A glutamate on a β-strand offered a negative charge beside a largely helical patch of leucines, an isoleucine and amide side chains. This was the site for a 94-residue minibinder against a stress-response A/B barrel domain-containing protein from Agaricomycetes. Every structure and effect described here came from a computed prediction of the interface, and none was measured.

Target sequence: MAIQHVVLSKFKADVDEAGQAKIFNIARGYLATIPQAKNAAVGPPINSRLSRGYTYGMVVTFDDSTALGAYLQHPQHLALIQALNPYTEGMMVYQIEVPDGVMSKL

Starting binder: SELDRIARNTAAAMFPKASDSMKRKIADGVAEVIENDGENEDLTLEELVEKAVKAIKKKGGDVKAVDPDFNLFRQFVQVMYQVSMLLLREARKQ

Predicted structure:
């Protein structure tokens, strides 16, 4: 069963728009090096009124729980955590298992 | 255990400026707490973090010296909890 891994985060107050753009590029760079991390997206919310104070998010698709486990332990994932840590406060992690035949590819 | 090995490798990666002794104490304390209490649904993540800080202190470690705001340490505990639950889930399918 595929897994949708969702992380919502808040930038610290001293991170400006240019700093946020740099952090998005850094995060995308790390994610691109992790073979288990498919269709990775990182960015700000389209609608800030509905974001409940979270100022950016990450969505990553994994083929199964084994791929998620490999990602969590992957040196580049641990490097991503360290790179983002100085700029981030508040984090929510939410993982959705998708039953076979539920997810459309069309 | 497999969790102990993963915790040691993960702590080494996440706390690179800590001494090797401190890395081991951090890893062993977190792994111990998750093995003993990780499936206890009456405990919050923050309560598991607090238990892990105390377990590390009993081993002679000091999380505050390594990570004064505990922000990176909470993320380490979250990673290890997720790995532990995935290992348990996979074992139960076999």
């Amino acid at each position: 069963m595929a897994i949708q891994h969702v992380v919502l985060s808040k930038f610290k107050a001293d991170v400006d728009e240019a700093g946020q753009a740099k952090i998005f590029n850094i995060a995308r760079g790390y994610l691109a090096t992790i073979p288990q991390a498919k269709n990775a997206a990182v960015g700000p919310p389209i609608n800030s009124r509905l974001s409940r104070g979270y100022t950016y998010g990450m969505v990553v698709t994994f083929d199964d729980s084994t791929a998620l486990g490999a990602y969590l332990q992957h040196p580049q994932h641990l490097a991503l955590i360290q790179a983002l840590n100085p700029y981030t406060e508040g984090m929510m992690v939410y993982q959705i298992e998708v039953p076979d035949g539920v997810m459309s590819k069309l | 255990s497999e969790l102990d090995r993963i915790a040691r490798n993960t702590a080494a990666a996440m706390f690179p400026k800590a001494s090797d002794s401190m890395k081991r104490k951090i890893a062993d304390g977190v792994a111990e707490v998750i093995e003993n209490d990780g499936e206890n649904e009456d405990l919050t993540l923050e309560e598991l973090v607090e238990k892990a800080v105390k377990a590390i202190k009993k081993k002679g470690g000091d999380v505050k010296a390594v990570d004064p705001d505990f922000n990176l340490f909470r993320q380490f505990v979250q990673v290890m909890y997720q790995v532990s639950m995935l290992l348990l889930r996979e074992a139960r399918k076999q």

The binder used helices 1 and 4 to cover the patch and reach that glutamate, target E97. All edits were to the binder, and each variant was built on and compared with the current lead, initially the starting design.

## Variant 1: T10K/K93E

T10 in helix 1 rested against target L78, while K93 had no stable partner on the target. The variant was a far poorer predicted binder. K10 kept the L78 contact and hydrogen-bonded to the backbone of target L72, and E93 stayed off the interface. A long, charged side chain may have been ill-suited beside these leucines.

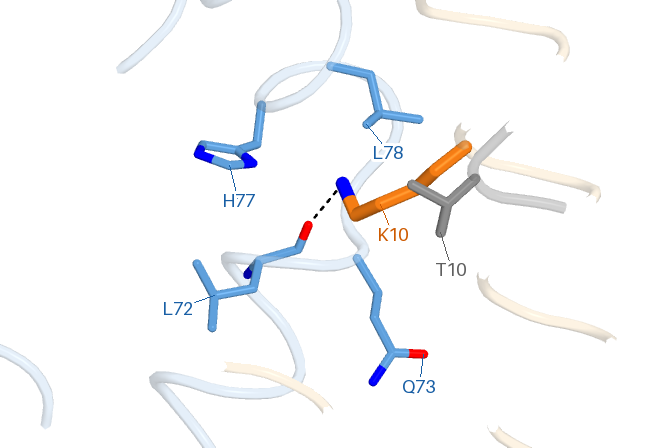
T10K beside target L72, Q73, H77 and L78, with the old side chain gray, the new one orange and the target's residues blue. Only one of the repeated predictions is pictured each time, with dashes for its possible hydrogen bonds; only those that persist from model to model count as bonds in the text.

## Variant 2: I6W/Q75R/L86F/R89E

I6 touched target Q73, Q75 met target I81 and N85, L86 lay against target S65 and L68, and R89 paired with target E97. This combination came out far behind in the prediction. W6, R75 and F86 all found packing partners, but the salt bridge and the hydrogen bond to target N85 disappeared. Reversing the charge opposite E97 was one plausible cause.

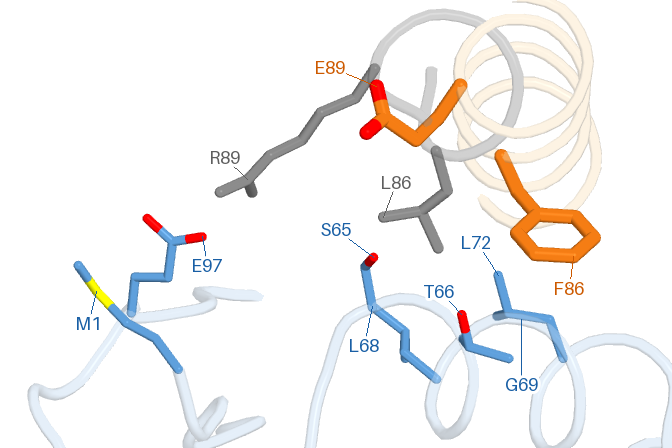
L86F and R89E with target S65, L68, G69 and E97.

## Variant 3: Q82R/R89H

In helix 4, binder Q82 leaned on target L72 and hydrogen-bonded to target Q95, two turns from R89 and its salt bridge. The edits were predicted to be strongly deleterious. The binder could not be placed reliably, leaving no contacts to interpret.

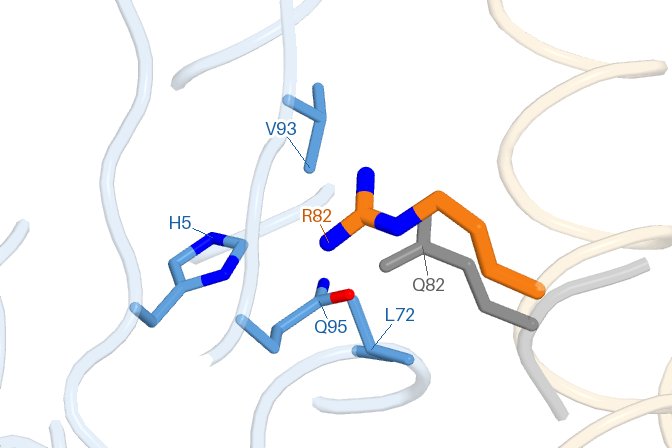
Q82R with target H5, L72, V93 and Q95.

## Variant 4: I6Y/P16Y

I6 sat against target Q73, and loop residue P16 grazed target Q82. The double tyrosine scored far below the current lead. Y6 hydrogen-bonded to the backbone of target L72 and Q73, and Y16 packed against target Q82, so the contacts did not explain the loss.

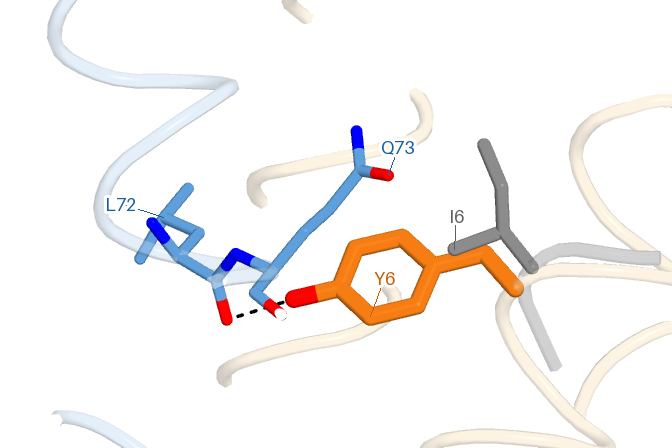
I6Y next to target L72 and Q73.

## Variant 5: T10F/Q75I

T10 contacted target L78, while Q75 touched target I81 and hydrogen-bonded to target N85. These hydrophobic replacements gave a poorer predicted binder. F10 still met L78, and I75 reached target I81 and M91, but its side chain could not hydrogen-bond. The missing amide or the extra bulk at position 10 may have been responsible.

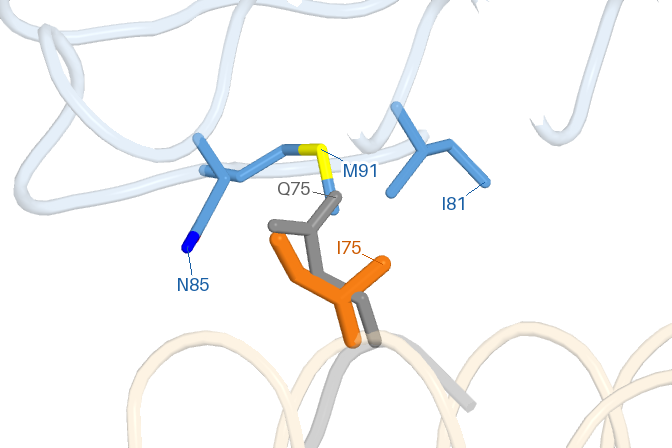
Q75I among target I81, N85 and M91.

## Variant 6: N71L/L72Q

N71 brushed target N85 and T88, and binder L72 rested on N85. Exchanging their polar and hydrophobic characters was predicted to be highly deleterious. Both new residues made only glancing contact, Q75 lost its hydrogen bond to N85, and binder M14 lost its hold on target I81 and Q82. The original pair probably helped seat both helices.

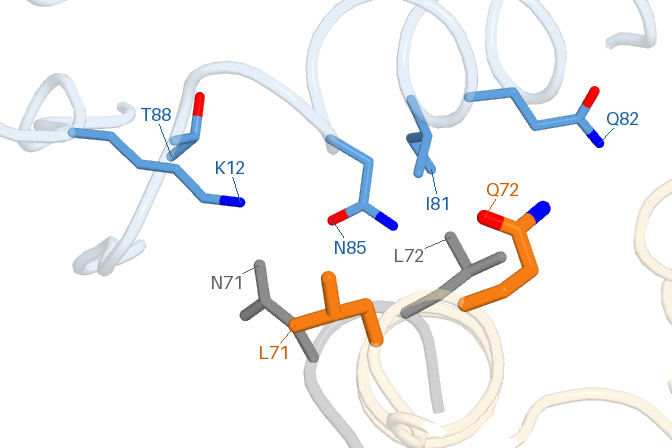
N71L and L72Q near target K12, Q82, N85 and T88.

## Variant 7: E41P/Q75N

E41 lay in a loop with no lasting target contact, and Q75 spanned target I81 and N85. The variant came out ahead in the prediction and became the current lead. N75 packed against target I81 and M91, while binder N71 and the backbone of binder L72 took over hydrogen bonding to N85. The shorter amide may have let its neighbors settle closer, although P41, still off the interface, could have helped by stiffening its loop.

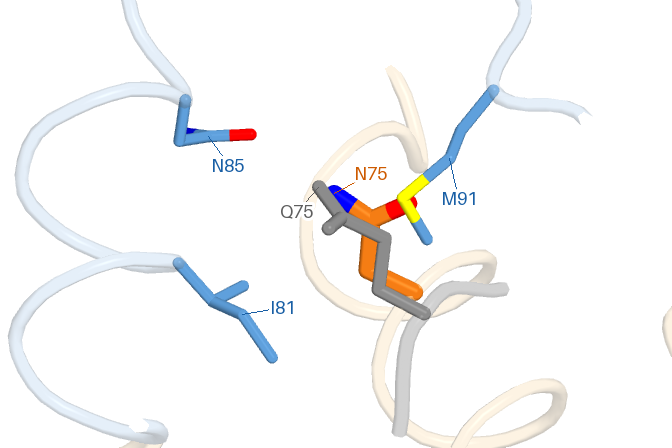
Q75N among target I81, N85 and M91.

## Variant 8: N71T/L72V

N71 now hydrogen-bonded to target N85 and T88, with binder L72 also holding N85. The two β-branched replacements scored far below the current lead. T71 merely packed against N85, and V72 met target Q82 instead. Threonine likely lacked the reach and geometry to reproduce the amide's hydrogen bonds.

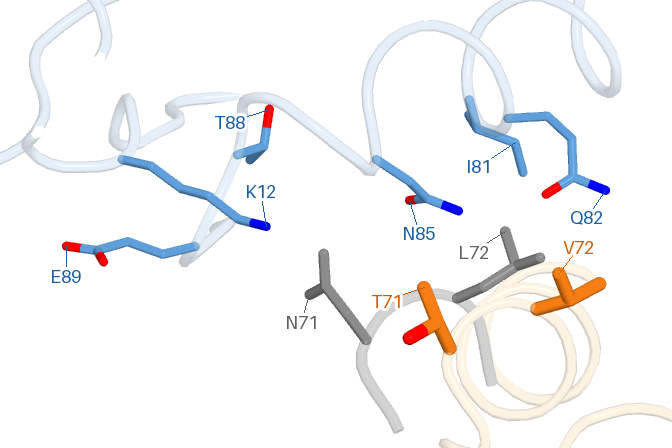
N71T and L72V with target Q82, N85 and T88.

## Variant 9: D69N/R89H

Loop residue D69 skimmed target K12, and R89 formed its salt bridge with target E97. The result was a much poorer predicted binder. N69 had no stable contact, and binder N71 lost its hydrogen bonds to target N85. H89 hydrogen-bonded to E97, but histidine is mostly uncharged at neutral pH, and binder E90 now lay near E97. Attraction may have given way to repulsion.

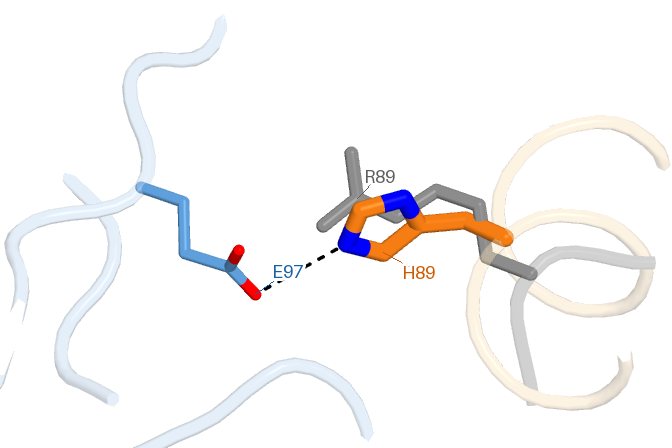
R89H opposite target E97.

## Variant 10: T10S/V83I

T10 lay against target L78, and V83 against target L72. This pair was predicted to be beneficial and was carried forward. S10 only grazed L78, but I83 covered target L72 and Q73, and binder V79 gained packing with target L72 and H77. One carbon fewer on helix 1 and one more on helix 4 plausibly improved the fit around the target's L72.

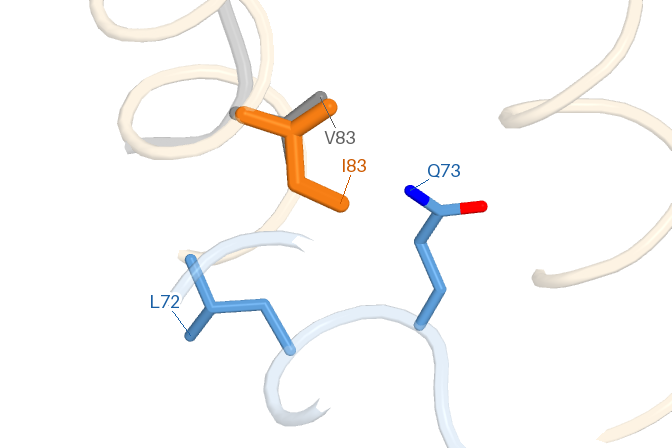
V83I beside target L72 and Q73.

## Variant 11: P16T/I83F

P16 by now packed against target Q82, and I83 against target L72 and Q73. In the prediction, the variant fell far behind. T16 made scant contact, F83 reached target L68, G69 and L72, and the whole binder shifted, losing hydrogen bonds to target N85. The ring may have been too large for the previous arrangement.

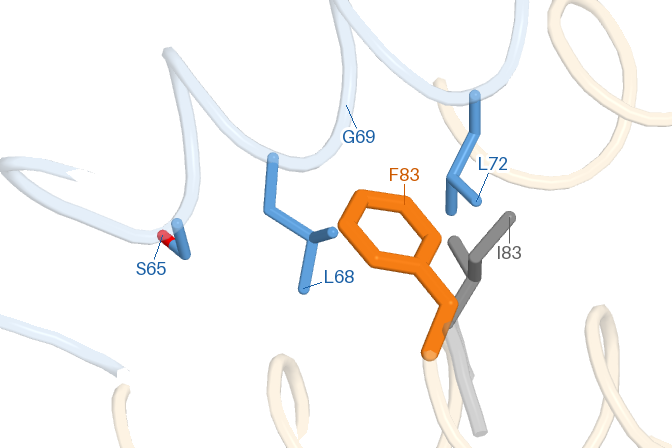
I83F near target S65, L68, G69 and L72, with the old binder laid onto the new pose.

## Variant 12: A13I/A65K/N71Q/L88A

A13 touched target L78, N71 hydrogen-bonded to target N85 and T88, and neither A65 nor L88 consistently met the target. Together the edits made a better predicted binder, which became the current lead. I13 extended across target P75 and L78, while Q71 preserved the hydrogen bonds and added packing against target E89. Either gain could have mattered, as could indirect effects of K65 and A88, which stayed off the interface.

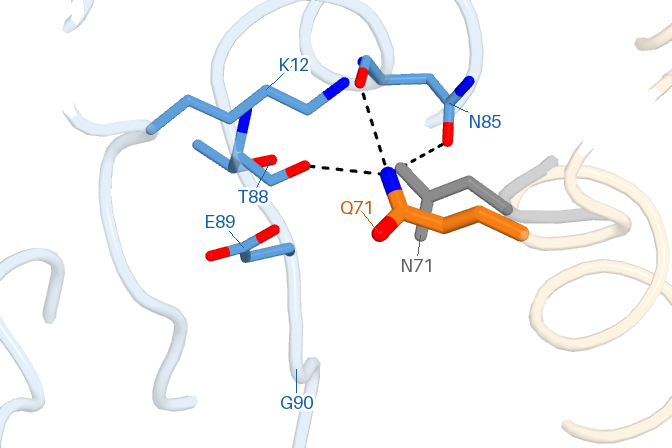
N71Q with target N85, T88 and E89.

## Variant 13: L72I/I83T

Binder L72 lay against target Q82 and N85, and I83 against target L72 and Q73. The variant scored far below the current lead. I72 kept the same partners, whereas T83 hardly reached target L72, suggesting that a small polar residue covered that leucine poorly.

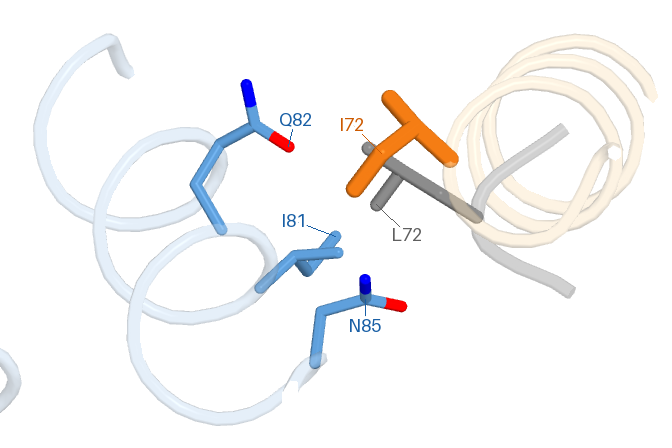
L72I beside target I81, Q82 and N85.

## Variant 14: L72Y/I83V

The same positions changed again, one facing target Q82 and N85 and the other target L72 and Q73. The predicted effect was strongly deleterious. Y72 retained its partners, but V83 did not reach Q73, binder M14 lost target I81, and binder Q71 lost its hydrogen bond to target T88. Tyrosine may have crowded its neighbors while valine gave up useful packing.

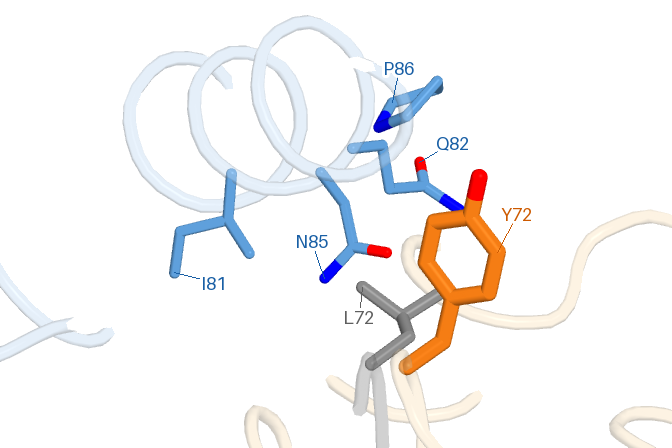
L72Y beside target I81, Q82, N85 and P86.

## Variant 15: Q71M/I83T

Q71 hydrogen-bonded to target N85 and T88, and I83 covered target L72 and Q73. This pairing came out far behind in the prediction. M71 and T83 both made only faint contact. Methionine is about as long as glutamine but lacks its amide, so length alone seemed insufficient, though I83T could also account for the drop.

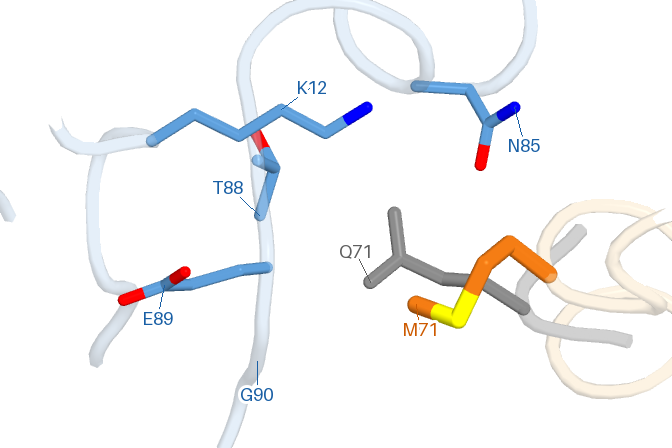
Q71M with target N85, T88 and E89.

## Variant 16: M14A/Q82L

M14 spanned target L78 and I81, while binder Q82 touched target L72 and hydrogen-bonded to target Q95. The variant was a far poorer predicted binder. A14 only brushed target Q82, and L82 packed against target L72 and Q95 without the hydrogen bond. Lost hydrophobic cover and a lost polar partner were both credible causes.

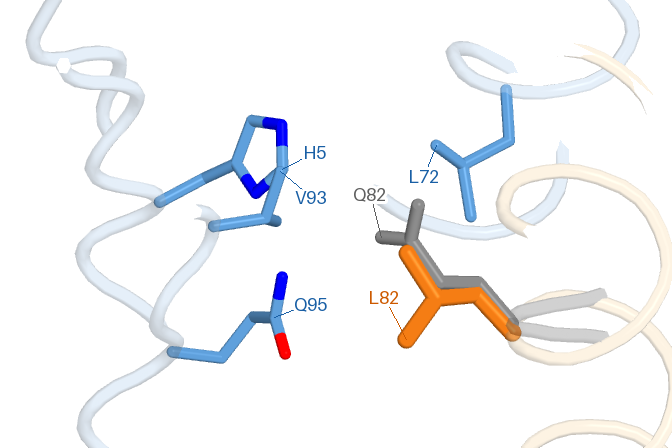
Q82L with target H5, L72, V93 and Q95.

## The final design

The best design was variant 12, which scored far above the start and carried T10S/A13I/E41P/A65K/N71Q/Q75N/V83I/L88A.

Final binder: SELDRIARNSAAIMFPKASDSMKRKIADGVAEVIENDGENPDLTLEELVEKAVKAIKKKGGDVKKVDPDFQLFRNFVQVMYQISMLLAREARKQ

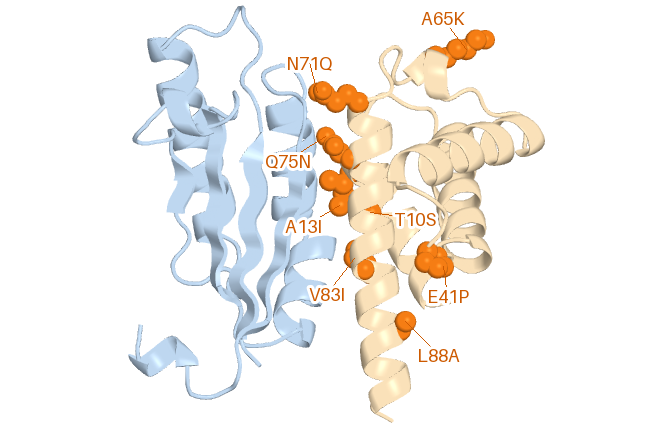
The final complex, with the target pale blue, the binder pale orange and side chains that differ from the start as orange spheres.

## What this target wanted

Because edits always came in groups, each position's preference was an inference. Over the target's L72, P75, L78 and I81, the predictions favored medium-sized hydrophobic side chains: binder I13, M14, V79 and I83, with a small residue at position 10. Binder I6 and L86 extended this packing, and leucine remained the preferred residue at binder position 72.

Around that core, they favored matched polar groups. These were an amide at binder 71 for target N85 and T88, a short asparagine at 75 beside target M91, glutamine at 82 for target Q95, and arginine at 89 for target E97.

The predictions disfavored variants with aromatic rings at binder positions 6, 10, 16, 72, 83 or 86, threonine at 83, or alanine at 14. They also went against every variant that removed the amide at 71, 75 or 82, or the positive charge at 89.